# Nanobody variants against a DUF4367 domain-containing protein

The nanobody covers a broad β-sheet face of a DUF4367 domain-containing protein from *Faecalibacterium*. Aromatic and aliphatic side chains mix with polar and acidic ones across the strands, while loops and a helix border the site. All structures and binding outcomes described here are predicted by computation, and none has been measured.

Target sequence: IEMQLTYQMDGEPLEQLPNGYSDHYVPDGFERDYERGYDNEISFLHAYVDANDKSIFYYVDCSVIQDYGQIETFDNEHTVYERIKVGTADATLGTNNSGGRTGYVLVWEKDGISHTIIGKISREELLRIAESIS

Starting nanobody: DVQLVESGGGLVQAGGSLRLSCAASGFAIGESLMYWGRQAPGKGREWVSGIKAFVGITYYADSVKGRFTISRDNAKNTLYLQMNNLKPEDTALYYCARMDVWDRGKLYWGQGTQVTVSS

Predicted complex (target, then binder):
């Protein structure tokens, strides 16, 4: 069964991310992995790995939405999806248990910015990171 | 097994167009960060264009913005790069790449397809 995600415009289109837009909470013990990340005016990816166990990681991916109305299809054969809230925003949380350690993907749109957090961290930590993004 | 196979490269005159394909197997491309990179002879790898996992937001290097278009077909599990108004400086080996979000962001690369732009 495929799950669809559509983008909705909630405000004026952005030309670039706001100055200083970033995740502002990093769980204890995680280190930034600059090799896998990038930053530019419209998008960033910040990757983090646990200092003591490199199999534990997550990343935060934010982008200005430039192509509204696009429908994306998700494969839910290995990932179970549910709707949750990040603050007041509707979000989709995917849970993947097929790789031995539970992984999560969280996707939401707010103020013309698409947000994605993916990783093998606790659901509680994932949500703390999500709510720190501004 | 994860496999990425590029095709569609070739020789084209400046101003021409090519469409590259990257056939993926062993994973669902819609759940991975996918991108195109290129490497010109004697140069390092250069990031070209990417499409984000799940939501399909696209982004481009300044050198190709407005000329190249990345897209994907999740049903065919195939990534595309439409290259228009090609310039001699676009000559390179083009490869698709995958970041595996479920395995520590492990990077996978295809073998690449050669694009040569003559003028």
């Amino acid at each position: 069964i495929e799950m669809q995600l559509t983008y909705q415009m909630d405000g004026e289109p952005l030309e670039q991310l706001p100055n200083g837009y970033s995740d502002h909470y990093v769980p204890d013990g995680f280190e930034r992995d600059y090799e896998r990340g990038y930053d530019n005016e419209i998008s960033f990816l910040h990757a983090y790995v646990d200092a003591n166990d490199k199999s534990i990681f997550y990343y935060v991916d934010c982008s200005v939405i430039q192509d509204y109305g696009q429908i994306e299809t998700f494969d839910n054969e290995h990932t179970v999806y549910e709707r949750i809230k990040v603050g007041t925003a509707d979000a989709t949380l995917g849970t993947n248990n097929s790789g031995g350690r539970t992984g999560y993907v969280l996707v939401w749109e707010k103020d013309g910015i698409s947000h994605t957090i993916i990783g093998k961290i606790s659901r509680e930590e994932l949500l703390r990171i999500a709510e720190s993004i501004s | 097994d994860v496999q990425l196979v590029e095709s569609g490269g070739g020789l084209v005159q400046a101003g021409g167009s090519l469409r590259l394909s990257c056939a993926a197997s062993g994973f669902a491309i819609g759940e991975s960060l996918m991108y195109w990179g290129r490497q010109a002879p004697g140069k390092g790898r250069e990031w070209v264009s990417g499409i984000k996992a799940f939501v399909g937001i696209t982004y481009y290097a300044d050198s190709v913005k407005g000329r190249f278009t990345i897209s994907r077909d999740n049903a065919k599990n195939t990534l595309y790069l439409q290259m228009n108004n090609l310039k001699p400086e676009d000559t390179a080996l083009y490869y698709c790449a995958r970041m595996d979000v479920w395995d520590r962001g492990k990077l996978y690369w295809g073998q690449g397809t050669q694009v040569t732009v003559s003028s």

Numbering runs sequentially along each chain, without an antibody scheme. Each candidate is made from the working design, the best so far, and compared with it. Replacements are always in the binder.

## 1. E31W

Binder Glu31, in CDR1, has no steady contact with the target. With tryptophan here, computed binding goes down, and the starting nanobody remains the working design. The candidate cannot be placed confidently on the target, so its contacts offer no explanation.

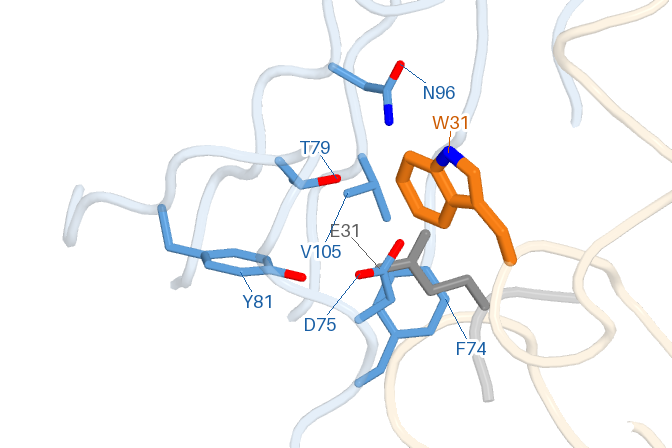
E31W near target Phe74, Asp75 and Tyr81, with the old side chain gray, the new one orange and target residues blue. Dashes in these pictures mark polar contacts in a single prediction; some don't hold up in repeat predictions, and the text doesn't count them.

## 2. K52L

In CDR2, binder Lys52 lies against target Asp61 and forms a salt bridge with it. The leucine candidate ranks lower and is set aside. Its binding geometry is uncertain, but leucine can offer a carboxylate neither charge nor a hydrogen bond, which probably accounts for the loss.

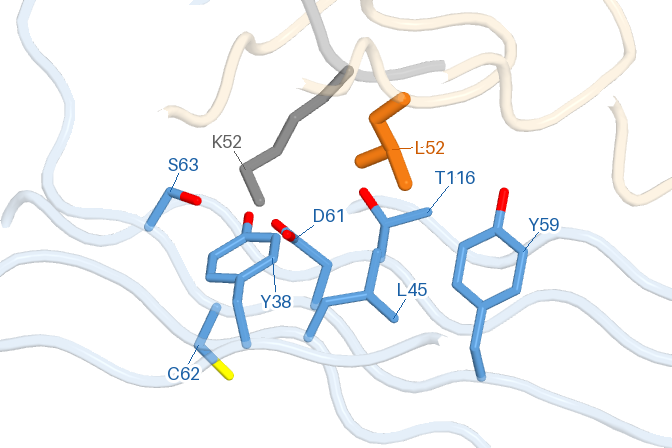
K52L beside target Tyr38, Asp61 and Ser63.

## 3. V55K

Binder Val55, also in CDR2, rests on target Leu5 and Val107. Predicted binding is weaker with lysine, so valine stays. No reliable pose emerges, though bringing a charge against two nonpolar strand residues is likely to be costly.

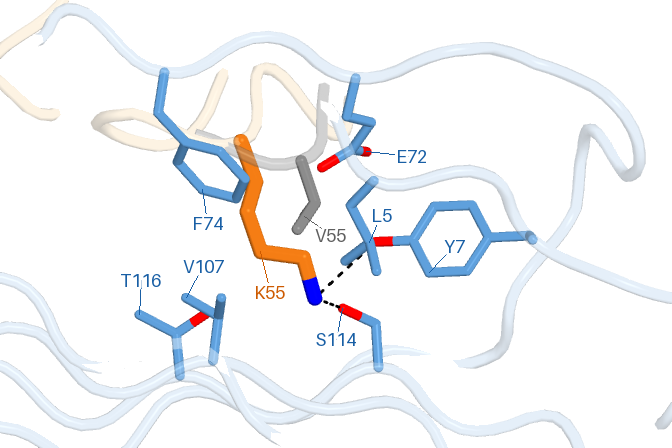
V55K with target Leu5, Tyr7 and Val107.

## 4. V55M and D103M

This candidate replaces binder Val55, next to target Leu5 and Val107, and CDR3 Asp103, which only grazes target Phe57. It is expected to be a weaker binder, and neither methionine is kept. The complex is too uncertain to show which replacement is responsible.

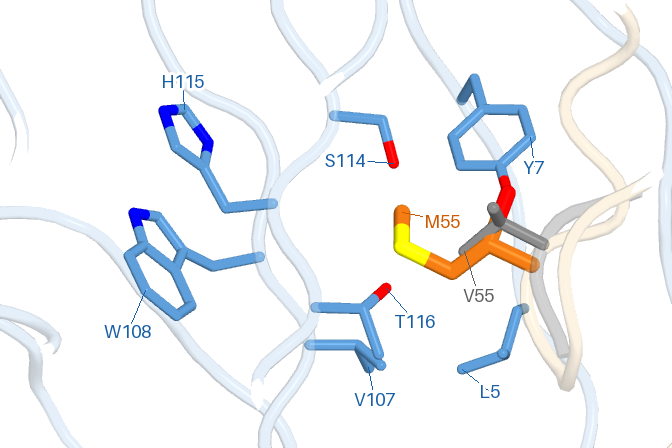
V55M near target Leu5, Val107 and Ser114.

## 5. V55Y and I57R

Binder Val55 touches target Leu5 and Val107, while its CDR2 neighbour Ile57 leans on target Tyr7. Computed binding goes up with the pair of replacements, and this becomes the working design.

Binder Tyr55 keeps both of valine's contacts, reaches target Ile71 and hydrogen-bonds to target Ser114. Binder Arg57 lies along target Ile65, bonds to the backbone of target Asp67 and forms a salt bridge with target Glu109. Adding polar bonds while retaining packing probably helps, although the two contributions cannot be separated.

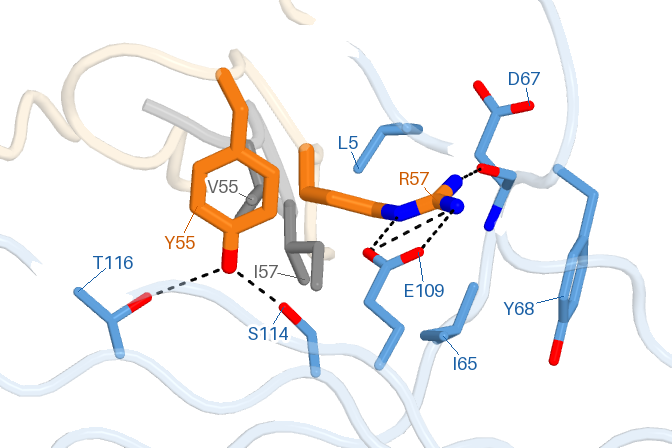
V55Y and I57R among target Leu5, Ile65, Asp67, Glu109 and Ser114.

## 6. F54S and Y59L

In CDR2, binder Phe54 sits against target Met3, Phe74 and Val105, and its backbone hydrogen-bonds to that of Phe74. Binder Tyr59 touches target Ser63. The candidate ranks far lower and is dropped. It has no dependable pose. Losing two aromatic rings plausibly removes much of the packing, but this pair alone cannot say which matters more.

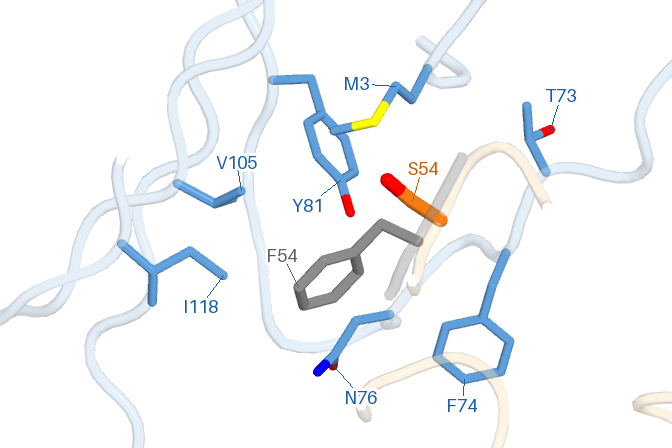
F54S laid onto the earlier design's pose, near target Met3, Phe74 and Val105.

## 7. G105K

Binder Gly105, in CDR3, makes a backbone hydrogen bond to target Tyr59. Lysine makes predicted binding weaker, so glycine is retained.

The backbone of binder Lys105 bonds to target Arg36 instead. Elsewhere, binder Tyr55 gains contact with target Glu72, and the backbones of binder Gly56 and Thr58 bond to target Gln70. These gains do not explain the decline; the loop may simply prefer glycine's flexibility.

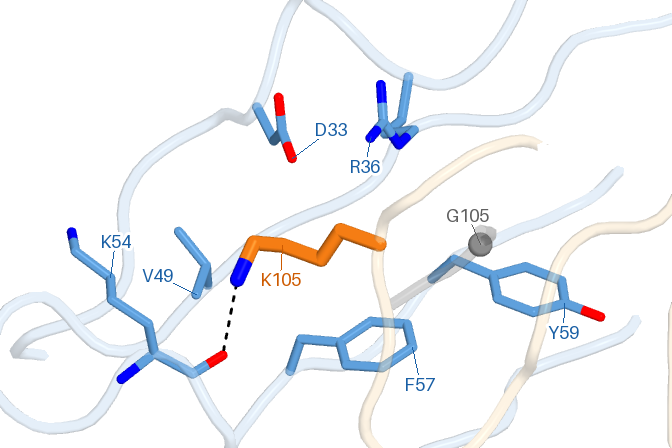
G105K with target Arg36, Phe57 and Tyr59.

## 8. F54V

Here binder Phe54, which contacts target Met3, Phe74 and Val105, changes alone. Computed binding goes down sharply, and the working design stands. The candidate's placement is unresolved, but the result suggests that being nonpolar is not enough: valine is probably too short to cover the patch that a ring spans.

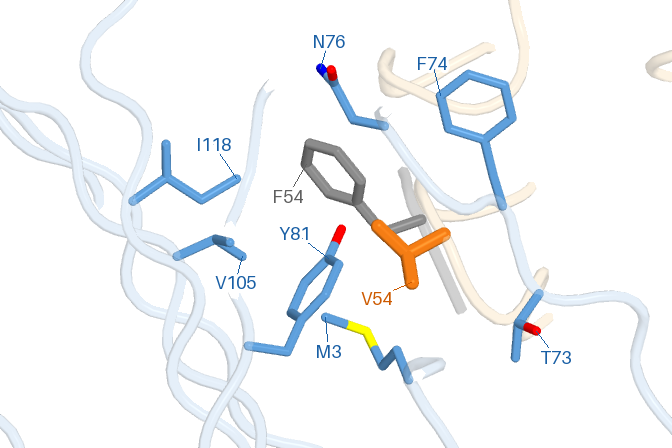
F54V overlaid on the earlier design's pose, beside target Met3, Phe74 and Val105.

## 9. V101I and G105E

In CDR3, binder Val101 nestles against target Tyr59 and Ile118, and the backbone of binder Gly105 bonds to the same tyrosine. This candidate is expected to be a much weaker binder and is not carried forward. No trustworthy complex is obtained. Isoleucine could crowd the sheet, glutamate could disturb the loop, or both.

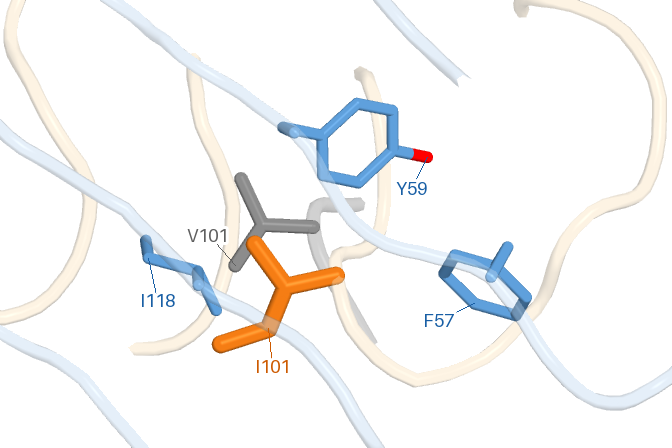
V101I near target Phe57, Tyr59 and Ile118.

## 10. K52S and Y55L

Binder Lys52 now hydrogen-bonds to target Tyr38 and Ser63 as well as pairing with Asp61. Binder Tyr55 contacts target Leu5, Ile71 and Val107 and bonds to Ser114. Predicted binding is far weaker after the replacements, so both are discarded. The new contacts are uncertain. Serine is probably too short to stand in for lysine, and leucine lacks tyrosine's hydroxyl, so either could contribute.

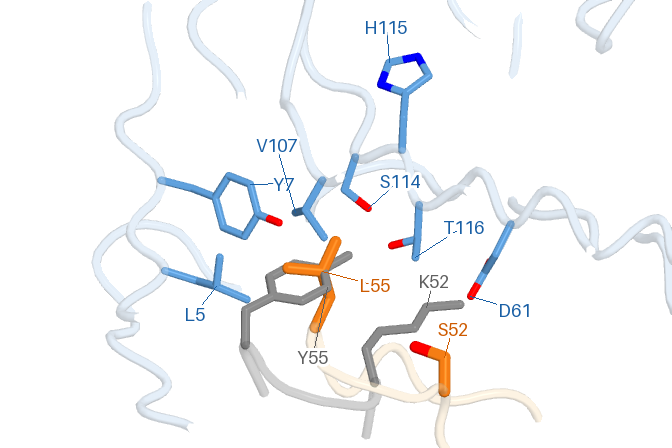
Y55L and K52S with target Leu5, Asp61, Val107 and Ser114.

## 11. G30D and G105E

Binder Gly30, in CDR1, just brushes target Phe74, while binder Gly105 bonds through its backbone to target Tyr59. The candidate ranks lower, and both glycines stay. Without a reliable pose the cause is open, although every candidate so far with a side chain at binder position 105 has lost ground.

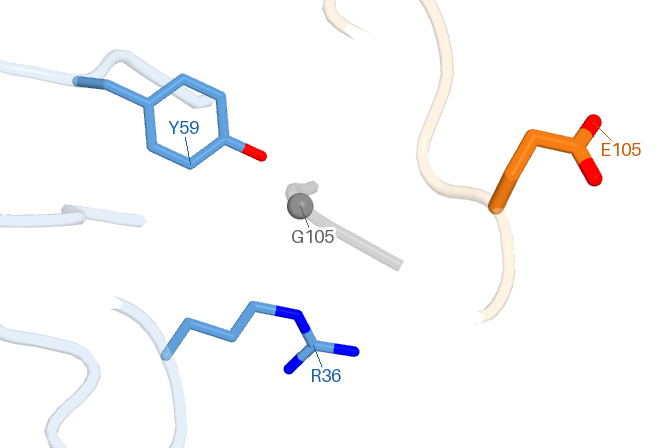
G105E laid onto the earlier design's pose, next to target Arg36 and Tyr59.

## 12. R57N

Binder Arg57 touches target Ile65, bonds to the target backbone at Asp67 and pairs with target Glu109. With asparagine, predicted binding is stronger, and R57N joins the working design.

The pose shifts. Binder Asn57 rests on target Ser63 and hydrogen-bonds to target Ser114 and the backbone of Val64. Binder Lys52 gains packing with target Tyr38 and a bond to the backbone of Phe44, and binder Phe54 reaches target Val107. Binder Tyr59, Tyr60 and Arg104 lose contacts with target Ser63, Gln66 and Phe57, respectively. The shorter polar side chain may seat CDR2 better on the strands, outweighing the lost salt bridge.

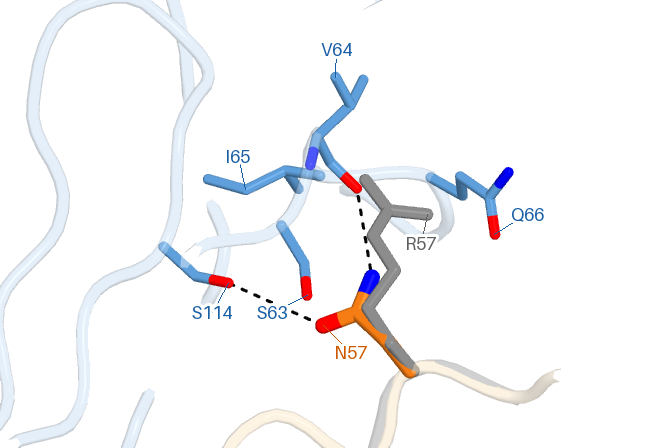
R57N with the old binder laid onto the new pose, near target Ser63, Val64 and Ser114.

## 13. R104G

Binder Arg104, in CDR3, lies against target loop residues Lys54 and Ser55. Computed binding goes up on removing the side chain, and R104G is carried forward. The backbone of binder Gly104 hydrogen-bonds to target Arg36 and to the backbone of target Ser55. Glycine probably lets the loop approach more closely, and it also removes a positive charge beside target Lys54.

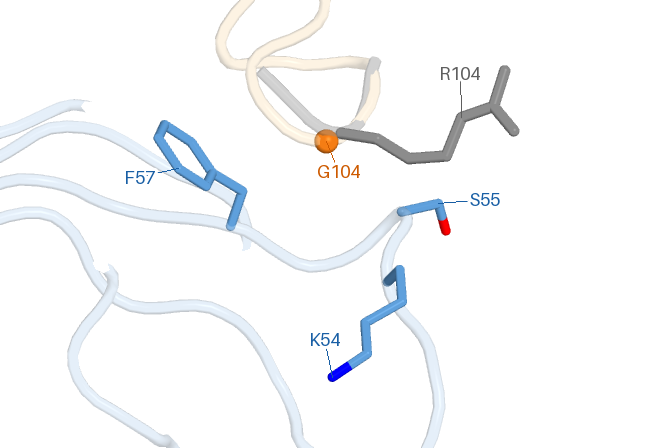
R104G beside target Lys54, Ser55 and Phe57.

## 14. A53K

Binder Ala53, in CDR2, makes only glancing contact with target Tyr59 and Thr116. The lysine candidate ranks far lower, so alanine remains.

Binder Lys53 reaches target Ile118, and binder Tyr35 and Trp47 gain bonds to the target backbone. However, binder Glu31 loses its contacts with target Phe74 and Asn76 and ends up near the like charge of target Asp75. A long, charged side chain over this largely nonpolar spot probably disturbs the surrounding fit.

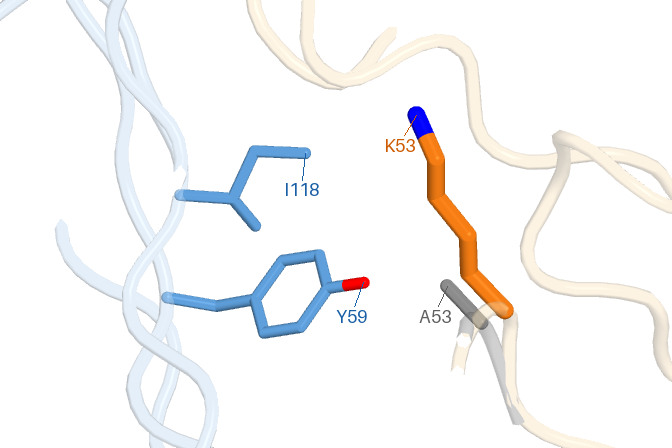
A53K with target Tyr59 and Ile118.

## 15. Y55A and V101L

Binder Tyr55 now touches target Leu5, Tyr7, Val107, Trp108 and Ser114, with hydrogen bonds to Tyr7 and the backbone of Trp108. Binder Val101 sits on target Phe57, Tyr59 and Ile118. Computed binding goes down steeply, and neither replacement is adopted. The candidate cannot be positioned with confidence. Alanine may leave a gap, while leucine may fit poorly in valine's place.

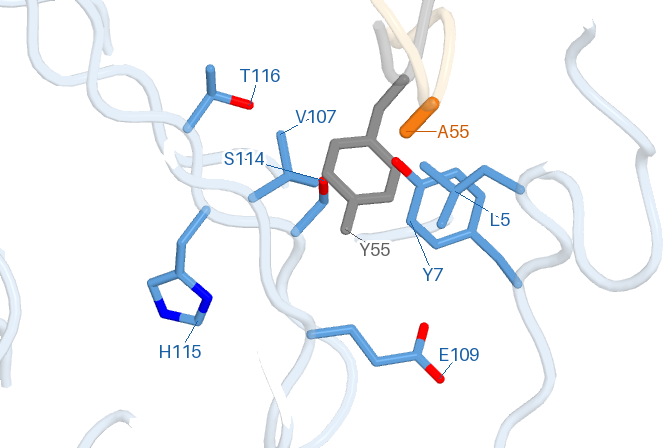
Y55A near target Leu5, Tyr7, Val107 and Ser114.

## 16. K52H

Binder Lys52 forms its salt bridge with target Asp61 and hydrogen-bonds to target Ser43 and Ser63. Predicted binding is about the same with histidine, and the working design keeps lysine.

Binder His52 hydrogen-bonds to target Tyr38 and Asp61 and lies against both, as well as target Leu45. Binder Phe54 loses contact with target Thr116, and binder Asn57 loses its bond to target Val64. A polar group that reaches the aspartate appears able to substitute for the salt bridge.

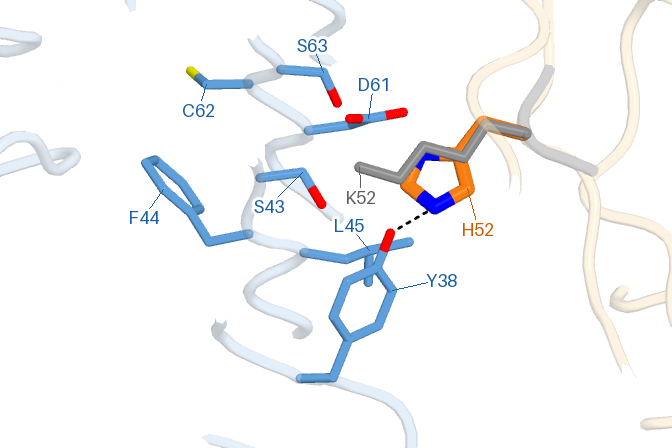
K52H among target Tyr38, Leu45 and Asp61.

## 17. F54Y and Y55N

Binder Phe54 covers target Met3, Phe74, Val105, Val107 and Thr116. Binder Tyr55 lies among target Leu5, Tyr7, Val107, Trp108 and Ser114. The candidate is expected to be a stronger binder and becomes the working design.

Binder Tyr54 keeps most of the ring's contacts and adds packing and a hydrogen bond with target Tyr81. Binder Asn55 touches target Tyr7 and bonds to target Asp61 and Ser114. Binder Glu31 exchanges target Phe74 and Asn76 for a bond to Thr79, close to the like-charged Asp75. The new hydrogen bonds plausibly outweigh the lost packing, but neither replacement can be credited alone.

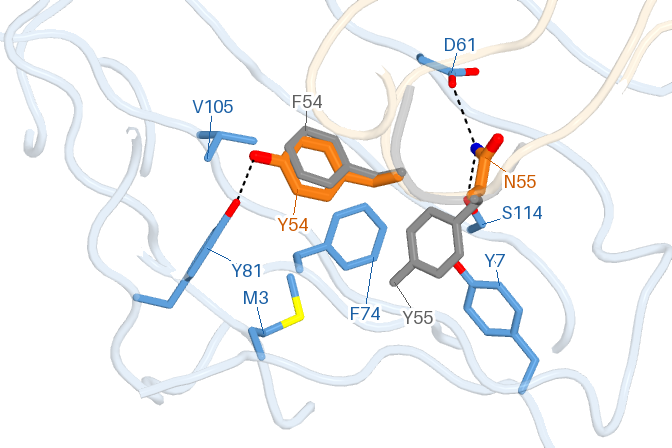
F54Y and Y55N with target Tyr7, Asp61, Phe74, Tyr81 and Ser114.

## The final design

Candidate 17 is the best overall and ranks far higher than the start, from which it differs by F54Y, V55N, I57N and R104G. Its interface is predicted with confidence.

Final nanobody: DVQLVESGGGLVQAGGSLRLSCAASGFAIGESLMYWGRQAPGKGREWVSGIKAYNGNTYYADSVKGRFTISRDNAKNTLYLQMNNLKPEDTALYYCARMDVWDGGKLYWGQGTQVTVSS

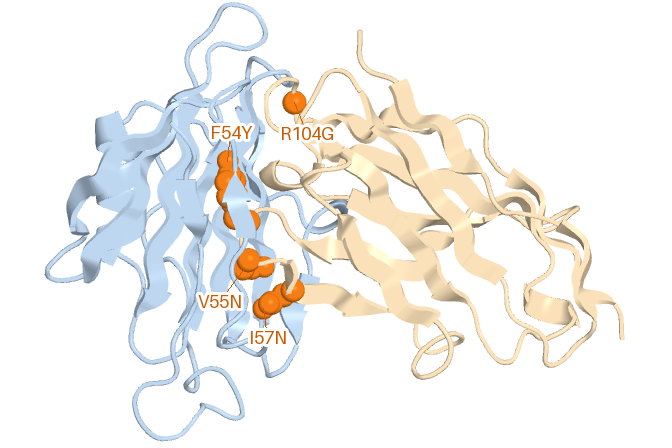
The whole final complex, with the target pale blue, the binder pale orange and side chains that differ from the start as orange spheres.

## What this target wants from a binder

In CDR2, the predictions favor an aromatic ring at position 54 over target Met3, Phe74 and Val105, and lysine or histidine at 52 to engage target Asp61. At binder position 55, the improving pairs contain tyrosine or asparagine, both uncharged and able to bond to target Ser114. Asparagine is preferred to arginine at binder position 57.

In CDR3, the modelled interface rests on Met99 and Val101 against target Phe57 and Tyr59, and on binder Trp102 against target Tyr104 and Ile118. Glycines are favored at binder positions 104 and 105, where the backbone bonds to target Arg36.

The predictions argue against tryptophan at binder position 31, leucine at 52, a small side chain at 54, and lysine at 53, 55 or 105. Larger side chains at 101 and glutamate at 105 also look unpromising, though they appear only alongside other replacements.